# Redesigning a nanobody against a Microvirga anti-sigma factor

The target is an anti-sigma factor from Microvirga aerophila, possibly a single domain of the full protein. The binding site spans strands, a loop and an adjoining helical surface.

Target sequence: MLGFLLGWSVRNFDIPPLGASAQVRALKHDATSAHRLLAAGGLASAFLTAEEAQLQRWVQRRVGGSFKIPDLSEFGMRFMGGQILPYKQDNAVALLLYRDDKGGRVTVYLRAGEHGQTRLHSARLDDTLVFYWLDSRCGYVVAAAPDLERLSNIAKAVYDYFERPSDDGARL

Starting nanobody (VHH): QVQLQESGGGLVQAGGSLRLSCAASGSVFSIGVTTWYRQAPGKQREWVATMLSDGSTSYASSVEGRFTLSRDNAKNTVYLQMNSLKPEDTAVYYCNLFLDWDSYWGQGTQVTVSS

Computed backbone of the complex, before any changes:
């Protein structure tokens, strides 16, 4: 696990600055690799905290005051845990894993410290479908098995959680 | 505010080909999800094919190998090339664009395949 994550961070530092499209391409590829590792099982549970409040406070300190763990229970998705990983020298990635009663998995990948504003994008890498975007704080990827209607609804909920204007910084 | 216009439908004999076009009022197909649906009278709307914003495509099993999606971003148009047409392909074909969490629909274009 750590070797994969360290290689992932080193790979991102070794890439010359190429502009927004190269950053977006790296975002979707890195998030897809994380999803496939977590979806395959193995040692994934060893890296997930399951302590939602601690994860939320940790991320809020690094990406800003409005971050909260998205509640996806309306889609039958239960939060299974997450992990904070270093990304480049001053930044972090948050990985969040959700699962439904049938073993379907959704990952939410947040990468702080790269700024931009993109519209919604979608891609398919092998058997993984992703929706992804950047805002002024983070890059976001929502990934799962290819079910366009289901994933678009889940991704919309994640998007609304992070992009909807907040009246107190803690509410969606 | 995105407007979609389908064209290219018509009457064709079985085994023939048609190319449907979905033209947009703006440069949207590289960032949206484009889906073709079809609906025969008295039947539910059926998924046919989808193109994601990165250009990757998928097809319903009933049309795979016969239909091909493509796009021309300079012309703001997505194409559905339909080959080896069968009478069961007879339907109104609709273009849908999913863009920034909203769906936009064209008016549909009639495809009729005679035996």
């Amino acid at each position: 696990m750590l070797g994969f994550l360290l290689g992932w961070s080193v790979r991102n530092f070794d890439i010359p600055p190429l502009g927004a499209s190269a950053q977006v391409r790296a975002l979707k590829h890195d998030a897809t690799s994380a999803h496939r590792l977590l979806a395959a099982g193995g040692l994934a549970s060893a890296f997930l905290t399951a302590e939602e409040a601690q994860l939320q406070r940790w991320v809020q300190r690094r990406v800003g005051g409005s971050f909260k763990i998205p509640d996806l229970s309306e889609f039958g998705m239960r939060f299974m845990g997450g992990q904070i990983l270093p990304y480049k020298q001053d930044n972090a990635v948050a990985l969040l894993l959700y699962r439904d009663d049938k073993g379907g998995r959704v990952t939410v990948y947040l990468r702080a410290g790269e700024h931009g504003q993109t519209r919604l994008h979608s891609a398919r890498l092998d058997d993984t479908l992703v929706f992804y975007w950047l805002d002024s704080r983070c890059g976001y990827v929502v990934a799962a098995a290819p079910d366009l209607e289901r994933l678009s609804n889940i991704a919309k909920a994640v998007y609304d959680y992070f992009e909807r204007p907040s009246d107190d910084g803690a509410r969606l | 505010q995105v407007q979609l216009q389908e064209s290219g439908g018509g009457l064709v004999q079985a085994g023939g080909s048609l190319r449907l076009s979905c033209a947009a009022s703006g440069s949207v197909f590289s960032i949206g999800v484009t889906t073709w649906y079809r609906q025969a009278p008295g039947k539910q709307r059926e998924w046919v094919a989808t193109m994601l914003s990165d250009g990757s495509t998928s097809y319903a099993s009933s049309v795979e190998g016969r239909f091909t999606l493509s796009r021309d971003n300079a012309k703001n148009t997505v194409y559905l090339q339909m080959n080896s047409l069968k009478p069961e392909d007879t339907a109104v074909y609709y273009c849908n664009l999913f863009l920034d969490w909203d769906s936009y629909w064209g008016q549909g274009t009639q495809v009729t395949v005679s035996s």

All structures and binding changes here are computed, and none is measured at the bench. Residues are numbered sequentially along each chain, without an antibody numbering scheme. Each variant is built on the running best and compared with it.

## 1. D54L

Versus the running best, here the starting nanobody, the D54L variant is predicted to be a far weaker binder. In CDR2, Asp54 forms a backbone-to-backbone hydrogen bond with target Ser122 and rests against Ala123. With leucine, the complex cannot be placed reliably. Leucine has the same backbone groups, so the problem presumably lies in its side chain, which may suit this loop's shape or polar surroundings poorly. Asp54 stays.

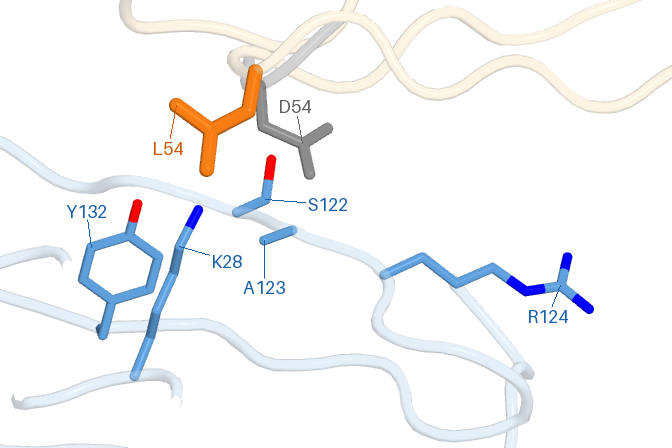
D54L laid onto the earlier pose near target Ser122 and Ala123, with the old side chain gray, the new one orange and target residues blue. The close-ups each come from a single predicted structure, whose polar contacts are dashed; the text counts only contacts that most of the models share.

## 2. S30D

The S30D variant is assessed against the running best, and its predicted binding is better. Ser30 in CDR1 has no consistent contact with the target, and aspartate only grazes target His121. Elsewhere, binder Phe98 gains contact with target Phe131. The new carboxylate may help the loop settle, but so light a touch does not fully explain the gain. S30D is carried forward.

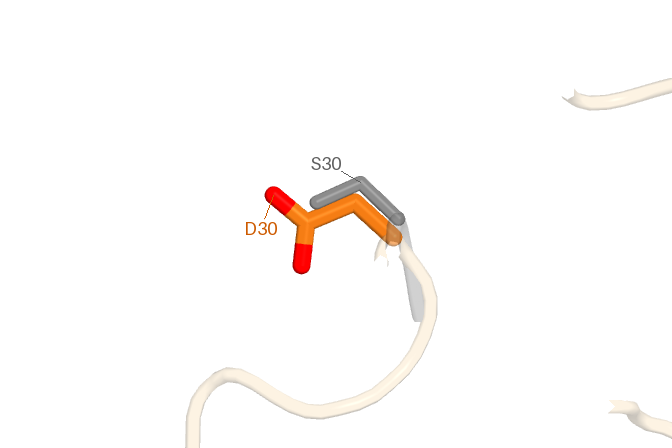
S30D, with no target residue close enough to be drawn.

## 3. V33L

The predicted affinity conferred by V33L trails that of the running best by a wide margin. Val33 in CDR1 sits against target Leu148, a hydrophobic contact on the helical side of the site. The leucine variant has no dependable docking arrangement. Both side chains are nonpolar, which points to shape: leucine reaches further and may crowd a space that compact valine fits. Val33 stays.

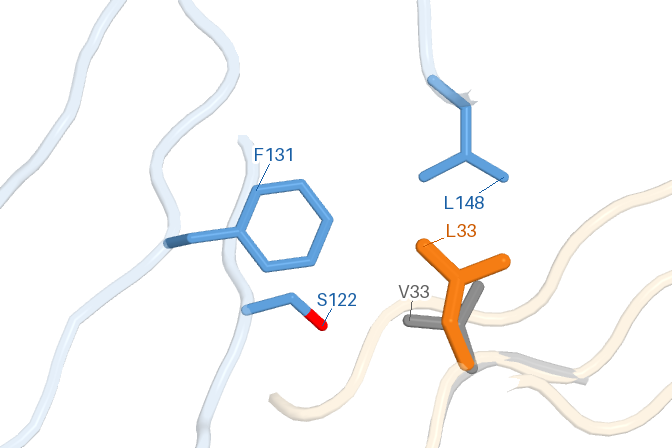
V33L laid onto the earlier pose, with target Ser122, Phe131 and Leu148.

## 4. L52T

One would expect the L52T variant to bind the target about as tightly as the running best. Leu52 in CDR2 lies across target Ser122, Ala123, Arg124 and Leu129, while the shorter threonine reaches only Ser122 and Ala123.

Neighbouring binder residues gain contacts. Asp54 forms a salt bridge with target Lys28, and Ser56 settles against Arg124 and hydrogen-bonds to its backbone. These polar interactions plausibly offset the lost packing. The running best keeps Leu52.

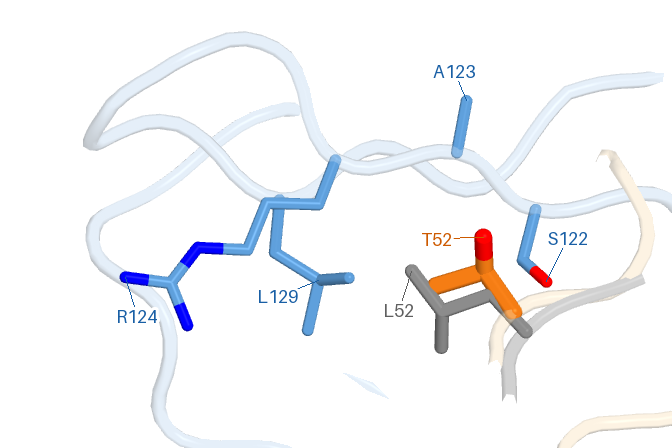
L52T beside target Ser122, Ala123, Arg124 and Leu129.

## 5. L52E and D100R

Applied together, L52E and D100R are predicted to be severely detrimental to binding, and no trustworthy complex emerges. Glutamate puts a charge where Leu52 covers a partly nonpolar patch that includes target Ala123 and Leu129. In CDR3, Asp100 lies against target Arg119 and forms a salt bridge with it, so arginine would replace attraction with repulsion. Either change could be responsible, and both are dropped.

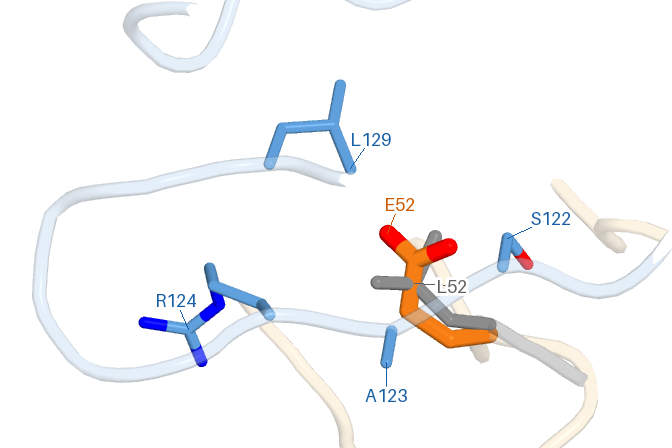
L52E laid onto the earlier pose, with target Ser122, Ala123, Arg124 and Leu129.

## 6. L52R

Versus the running best, the L52R variant is probably a much weaker binder. Its position on the target is uncertain, so the Leu52 contacts have no clear replacement. Arginine would bring a long, positive side chain close to target Arg124 and the nonpolar Leu129. Since threonine is tolerated, excess length or charge is a likelier cause than the loss of leucine itself. The change is dropped.

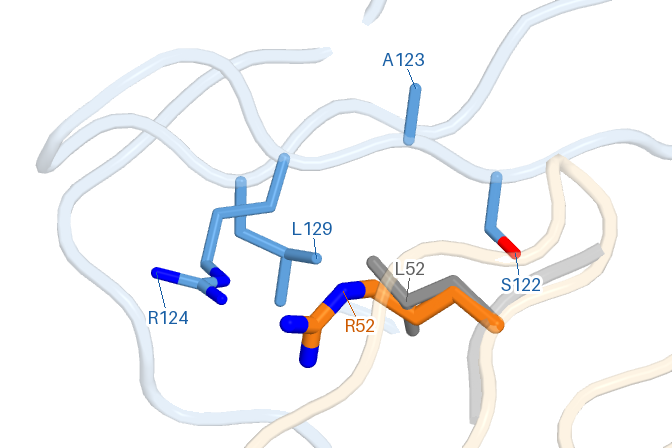
L52R laid onto the earlier pose, with target Ser122, Ala123, Arg124 and Leu129.

## 7. I31L and W101E

The variant carrying I31L and W101E is weighed against the running best, and its predicted binding is far worse. Ile31 in CDR1 contacts target Arg119 and His121. Trp101 in CDR3 spreads over target Leu120 and the helix residues Ala155, Lys156 and Tyr159.

No credible binding geometry remains. Replacing a broad aromatic ring with a carboxylate is chemically more drastic than rearranging the branches of isoleucine, but the two effects cannot be separated here. Neither change is kept.

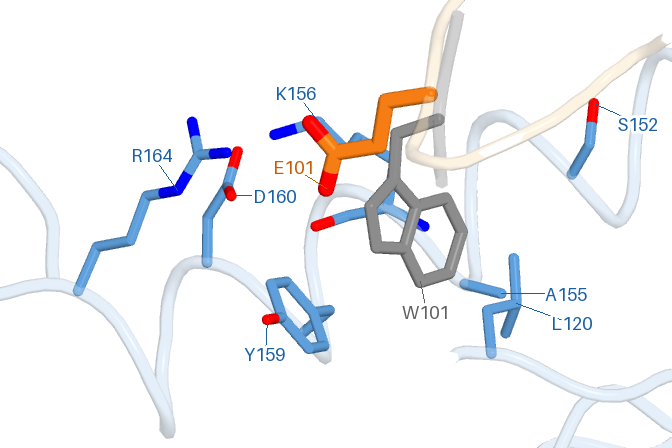
W101E laid onto the earlier pose, with target residues including Leu120, Ala155, Lys156 and Tyr159.

## 8. D54Y and W101I

The affinity modelled for D54Y with W101I falls far below that of the running best, and the docking is unresolved. Tyrosine adds bulk where Asp54 meets target Ser122 and Ala123. Isoleucine keeps binder position 101 hydrophobic, but may be too small to reach from target Leu120 to Tyr159 as tryptophan does. Position 54 has already proved sensitive, so the loss cannot be pinned on W101I. Both changes are dropped.

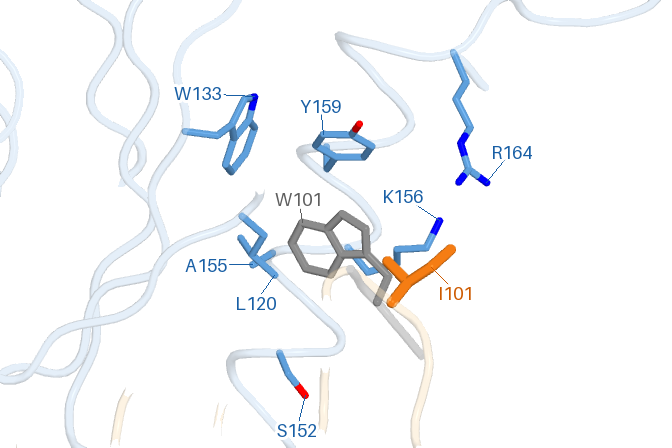
W101I laid onto the earlier pose, with target residues including Leu120, Trp133, Ala155 and Tyr159.

## 9. F98L

One would expect the F98L variant to bind more weakly than the running best. Phe98 in CDR3 nestles against target Phe131 and Ser152, whereas leucine only brushes them. Binder Trp101 picks up contact with Ser152, apparently without making up the difference. The flat phenyl ring probably fills this space between strand and helix better than a smaller aliphatic group. Phe98 stays.

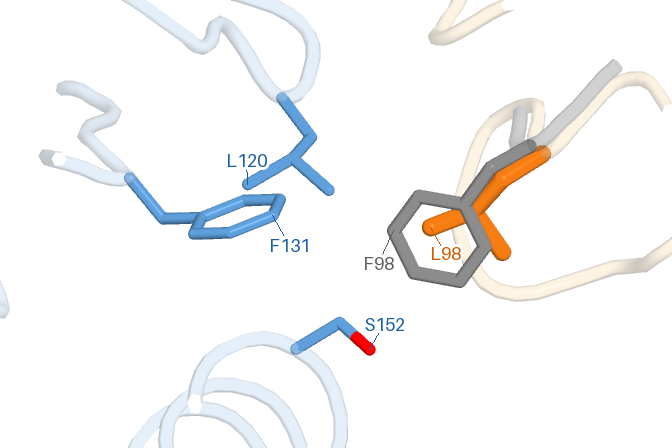
F98L among target Leu120, Phe131 and Ser152.

## 10. G32A

Applied to this binder, G32A is predicted to be beneficial for binding. Neither glycine nor alanine at this CDR1 position makes a lasting contact with the target, so the contacts do not explain the result. Alanine restricts the backbone more than glycine and may steady the loop between Ile31 and Val33, both of which meet the target. G32A joins S30D in the running best.

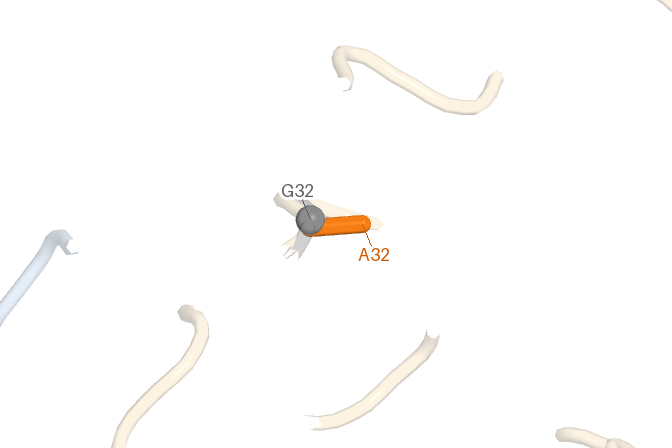
G32A, with no target residue near enough to be shown.

## 11. L52E

Versus the running best, the L52E variant is expected to be a far weaker binder. The Leu52 contacts with target Ser122, Ala123, Arg124 and Leu129 give way to an ill-defined complex. Glutamate is now tested alone, and it is damaging without any change at Asp100.

The nearby Arg124 might seem to invite an acid, yet both charges fare badly at binder position 52. This suggests a partly enclosed space that is unsuited to long, charged side chains. The change is dropped.

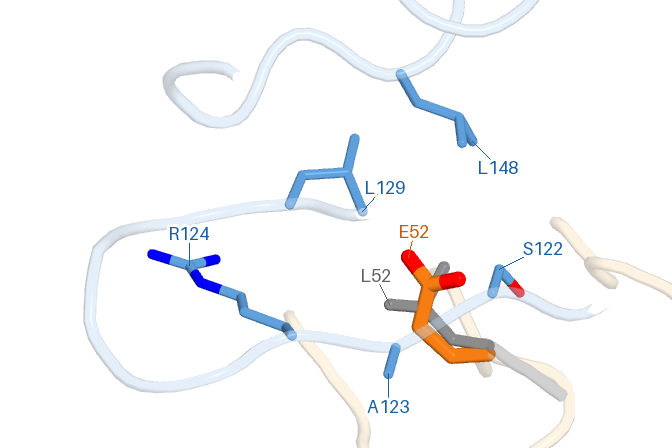
L52E laid onto the earlier pose, with target Ser122, Ala123, Arg124, Leu129 and Leu148.

## 12. L52T and D102K

The variant combining L52T and D102K is compared with the running best, and its predicted binding is better. Threonine again keeps contact with target Ser122 and Ala123 while releasing Arg124 and Leu129. Binder Asp54 pairs with target Lys28, Ser56 hydrogen-bonds to the backbone of Arg124, and now Ser58 also hydrogen-bonds to that arginine.

Position 102 in CDR3 has no persistent target contact as either aspartate or lysine, so any effect of the charge reversal is probably indirect. L52T alone was neutral, but that was before G32A, and D102K has not been tested alone. The gain therefore belongs to the pair, and both are carried forward.

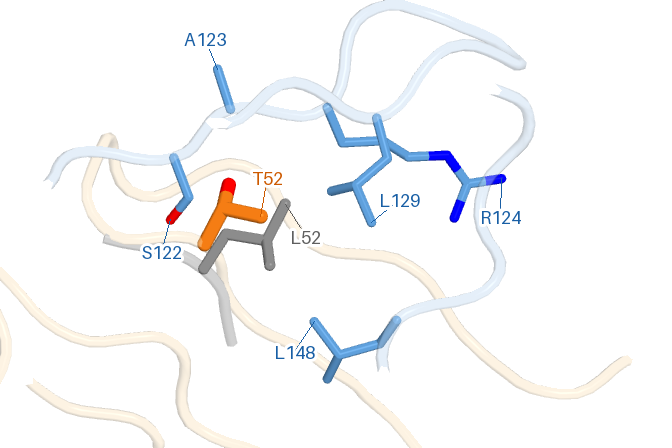
L52T with target Ser122, Ala123, Arg124, Leu129 and Leu148.

## 13. S53P

The predicted affinity conferred by S53P lags far behind that of the running best. Ser53 in CDR2 is tied to target Ser122 by hydrogen bonds involving the backbones and side chains of both residues. With proline, no reliable placement is found. Proline lacks both the hydroxyl and the backbone NH, and its ring constrains the loop, so it probably dismantles this anchor on the target strand. Ser53 stays.

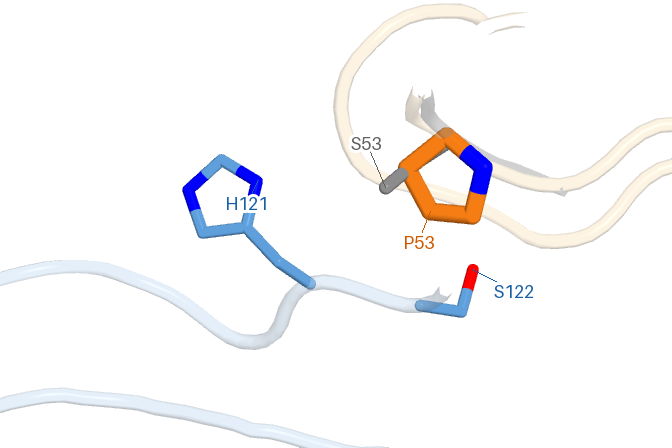
S53P laid onto the earlier pose, with target His121 and Ser122.

## 14. F98Q and D100K

One would expect the variant with F98Q and D100K to bind far more weakly than the running best, and its binding mode is uncertain. Glutamine puts a flexible, polar group where the Phe98 ring meets target Phe131 and Ser152. Lysine removes the acidic partner of target Arg119 and sets a like charge beside it. Both are plausible liabilities, though their shares are unknown. Neither is kept.

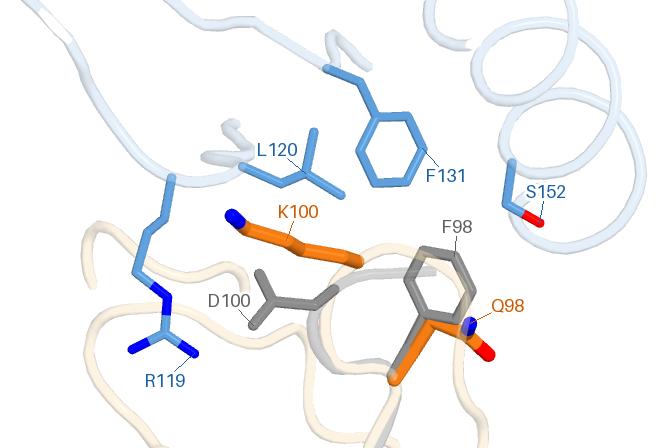
F98Q and D100K laid onto the earlier pose, with target Arg119, Leu120, Phe131 and Ser152.

## 15. D54S and W101R

Applied together, D54S and W101R are predicted to be strongly detrimental to binding, leaving no convincing complex. Serine could in principle keep the backbone bond from Asp54 to target Ser122, but not the salt bridge to Lys28. Arginine replaces the Trp101 ring with a positive charge near target Lys156, on the largely nonpolar surface formed with Leu120, Ala155 and Tyr159. Either could account for the loss, and both are dropped.

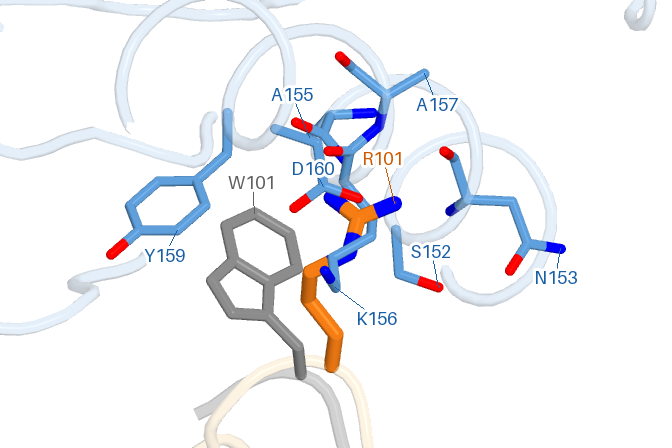
W101R laid onto the earlier pose, with target residues including Ala155, Lys156 and Tyr159.

## 16. I31W

Versus the running best, the I31W variant is probably the stronger binder. Tryptophan lies against target Arg119, as isoleucine does. Its indole offers a broader face and could make a cation–π interaction, although that is an inference from chemistry. Binder Trp101 also gains contact with target Trp133, so some of the benefit may arise across the interface. I31W is carried forward.

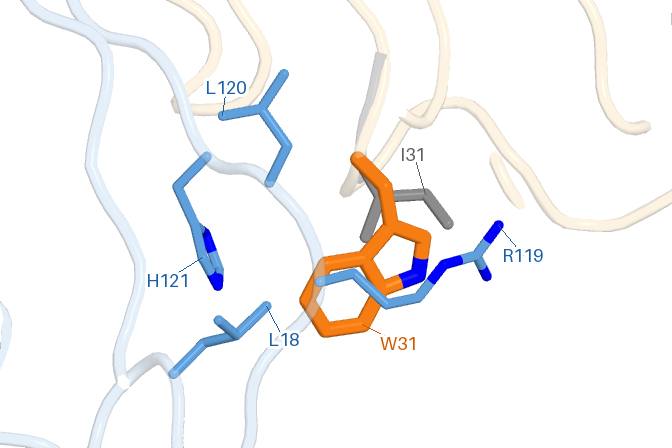
I31W with target Leu18, Arg119, Leu120 and His121.

## The resulting design

The best design overall carries S30D, I31W, G32A, L52T and D102K. It is predicted to bind far better than the starting nanobody, and its interface is modelled with confidence.

Final sequence: QVQLQESGGGLVQAGGSLRLSCAASGSVFDWAVTTWYRQAPGKQREWVATMTSDGSTSYASSVEGRFTLSRDNAKNTVYLQMNSLKPEDTAVYYCNLFLDWKSYWGQGTQVTVSS

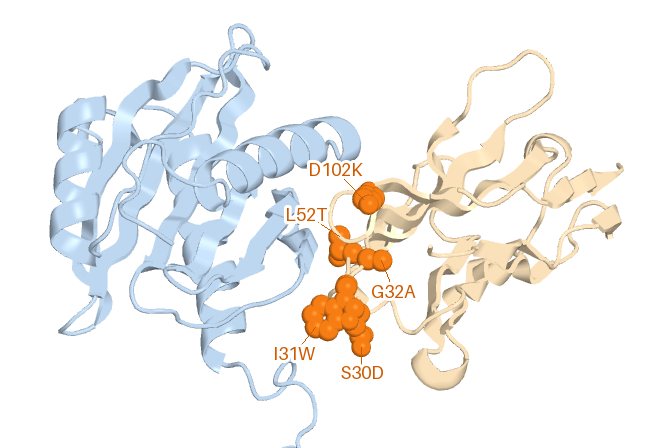
The whole final complex, with the target pale blue, the binder pale orange and side chains that differ from the start as orange spheres.

## What this target wants from a binder

Along the target strand from Ser122 to Arg124, the predictions favor compact, hydrogen-bonding residues in CDR2. Binder Ser53 and Asp54 hold Ser122. With threonine at position 52, Asp54 also reaches target Lys28, while Ser56 and Ser58 engage Arg124. Leucine also serves at 52, but long charged residues there, proline at 53 and leucine at 54 are best avoided.

Between the strands and the helix, the predictions favor closely fitted hydrophobic groups. Binder Val33 meets target Phe131 and Leu148, and Phe98 meets Leu120, Phe131 and Ser152. Leucine is a poorer choice at either position. Binder Trp101 covers target Leu120, Trp133, Ala155, Lys156 and Tyr159. Every variant replacing it fares badly, though each also carries a second change.

At target Arg119, the favored arrangement is an aromatic ring at binder position 31 and an acid at 100. A positive charge at 100 looks risky, again on the evidence of paired changes only. Finally, the predictions favor Asp30 and Ala32 in CDR1, which hardly meet the target and may help by shaping the loop.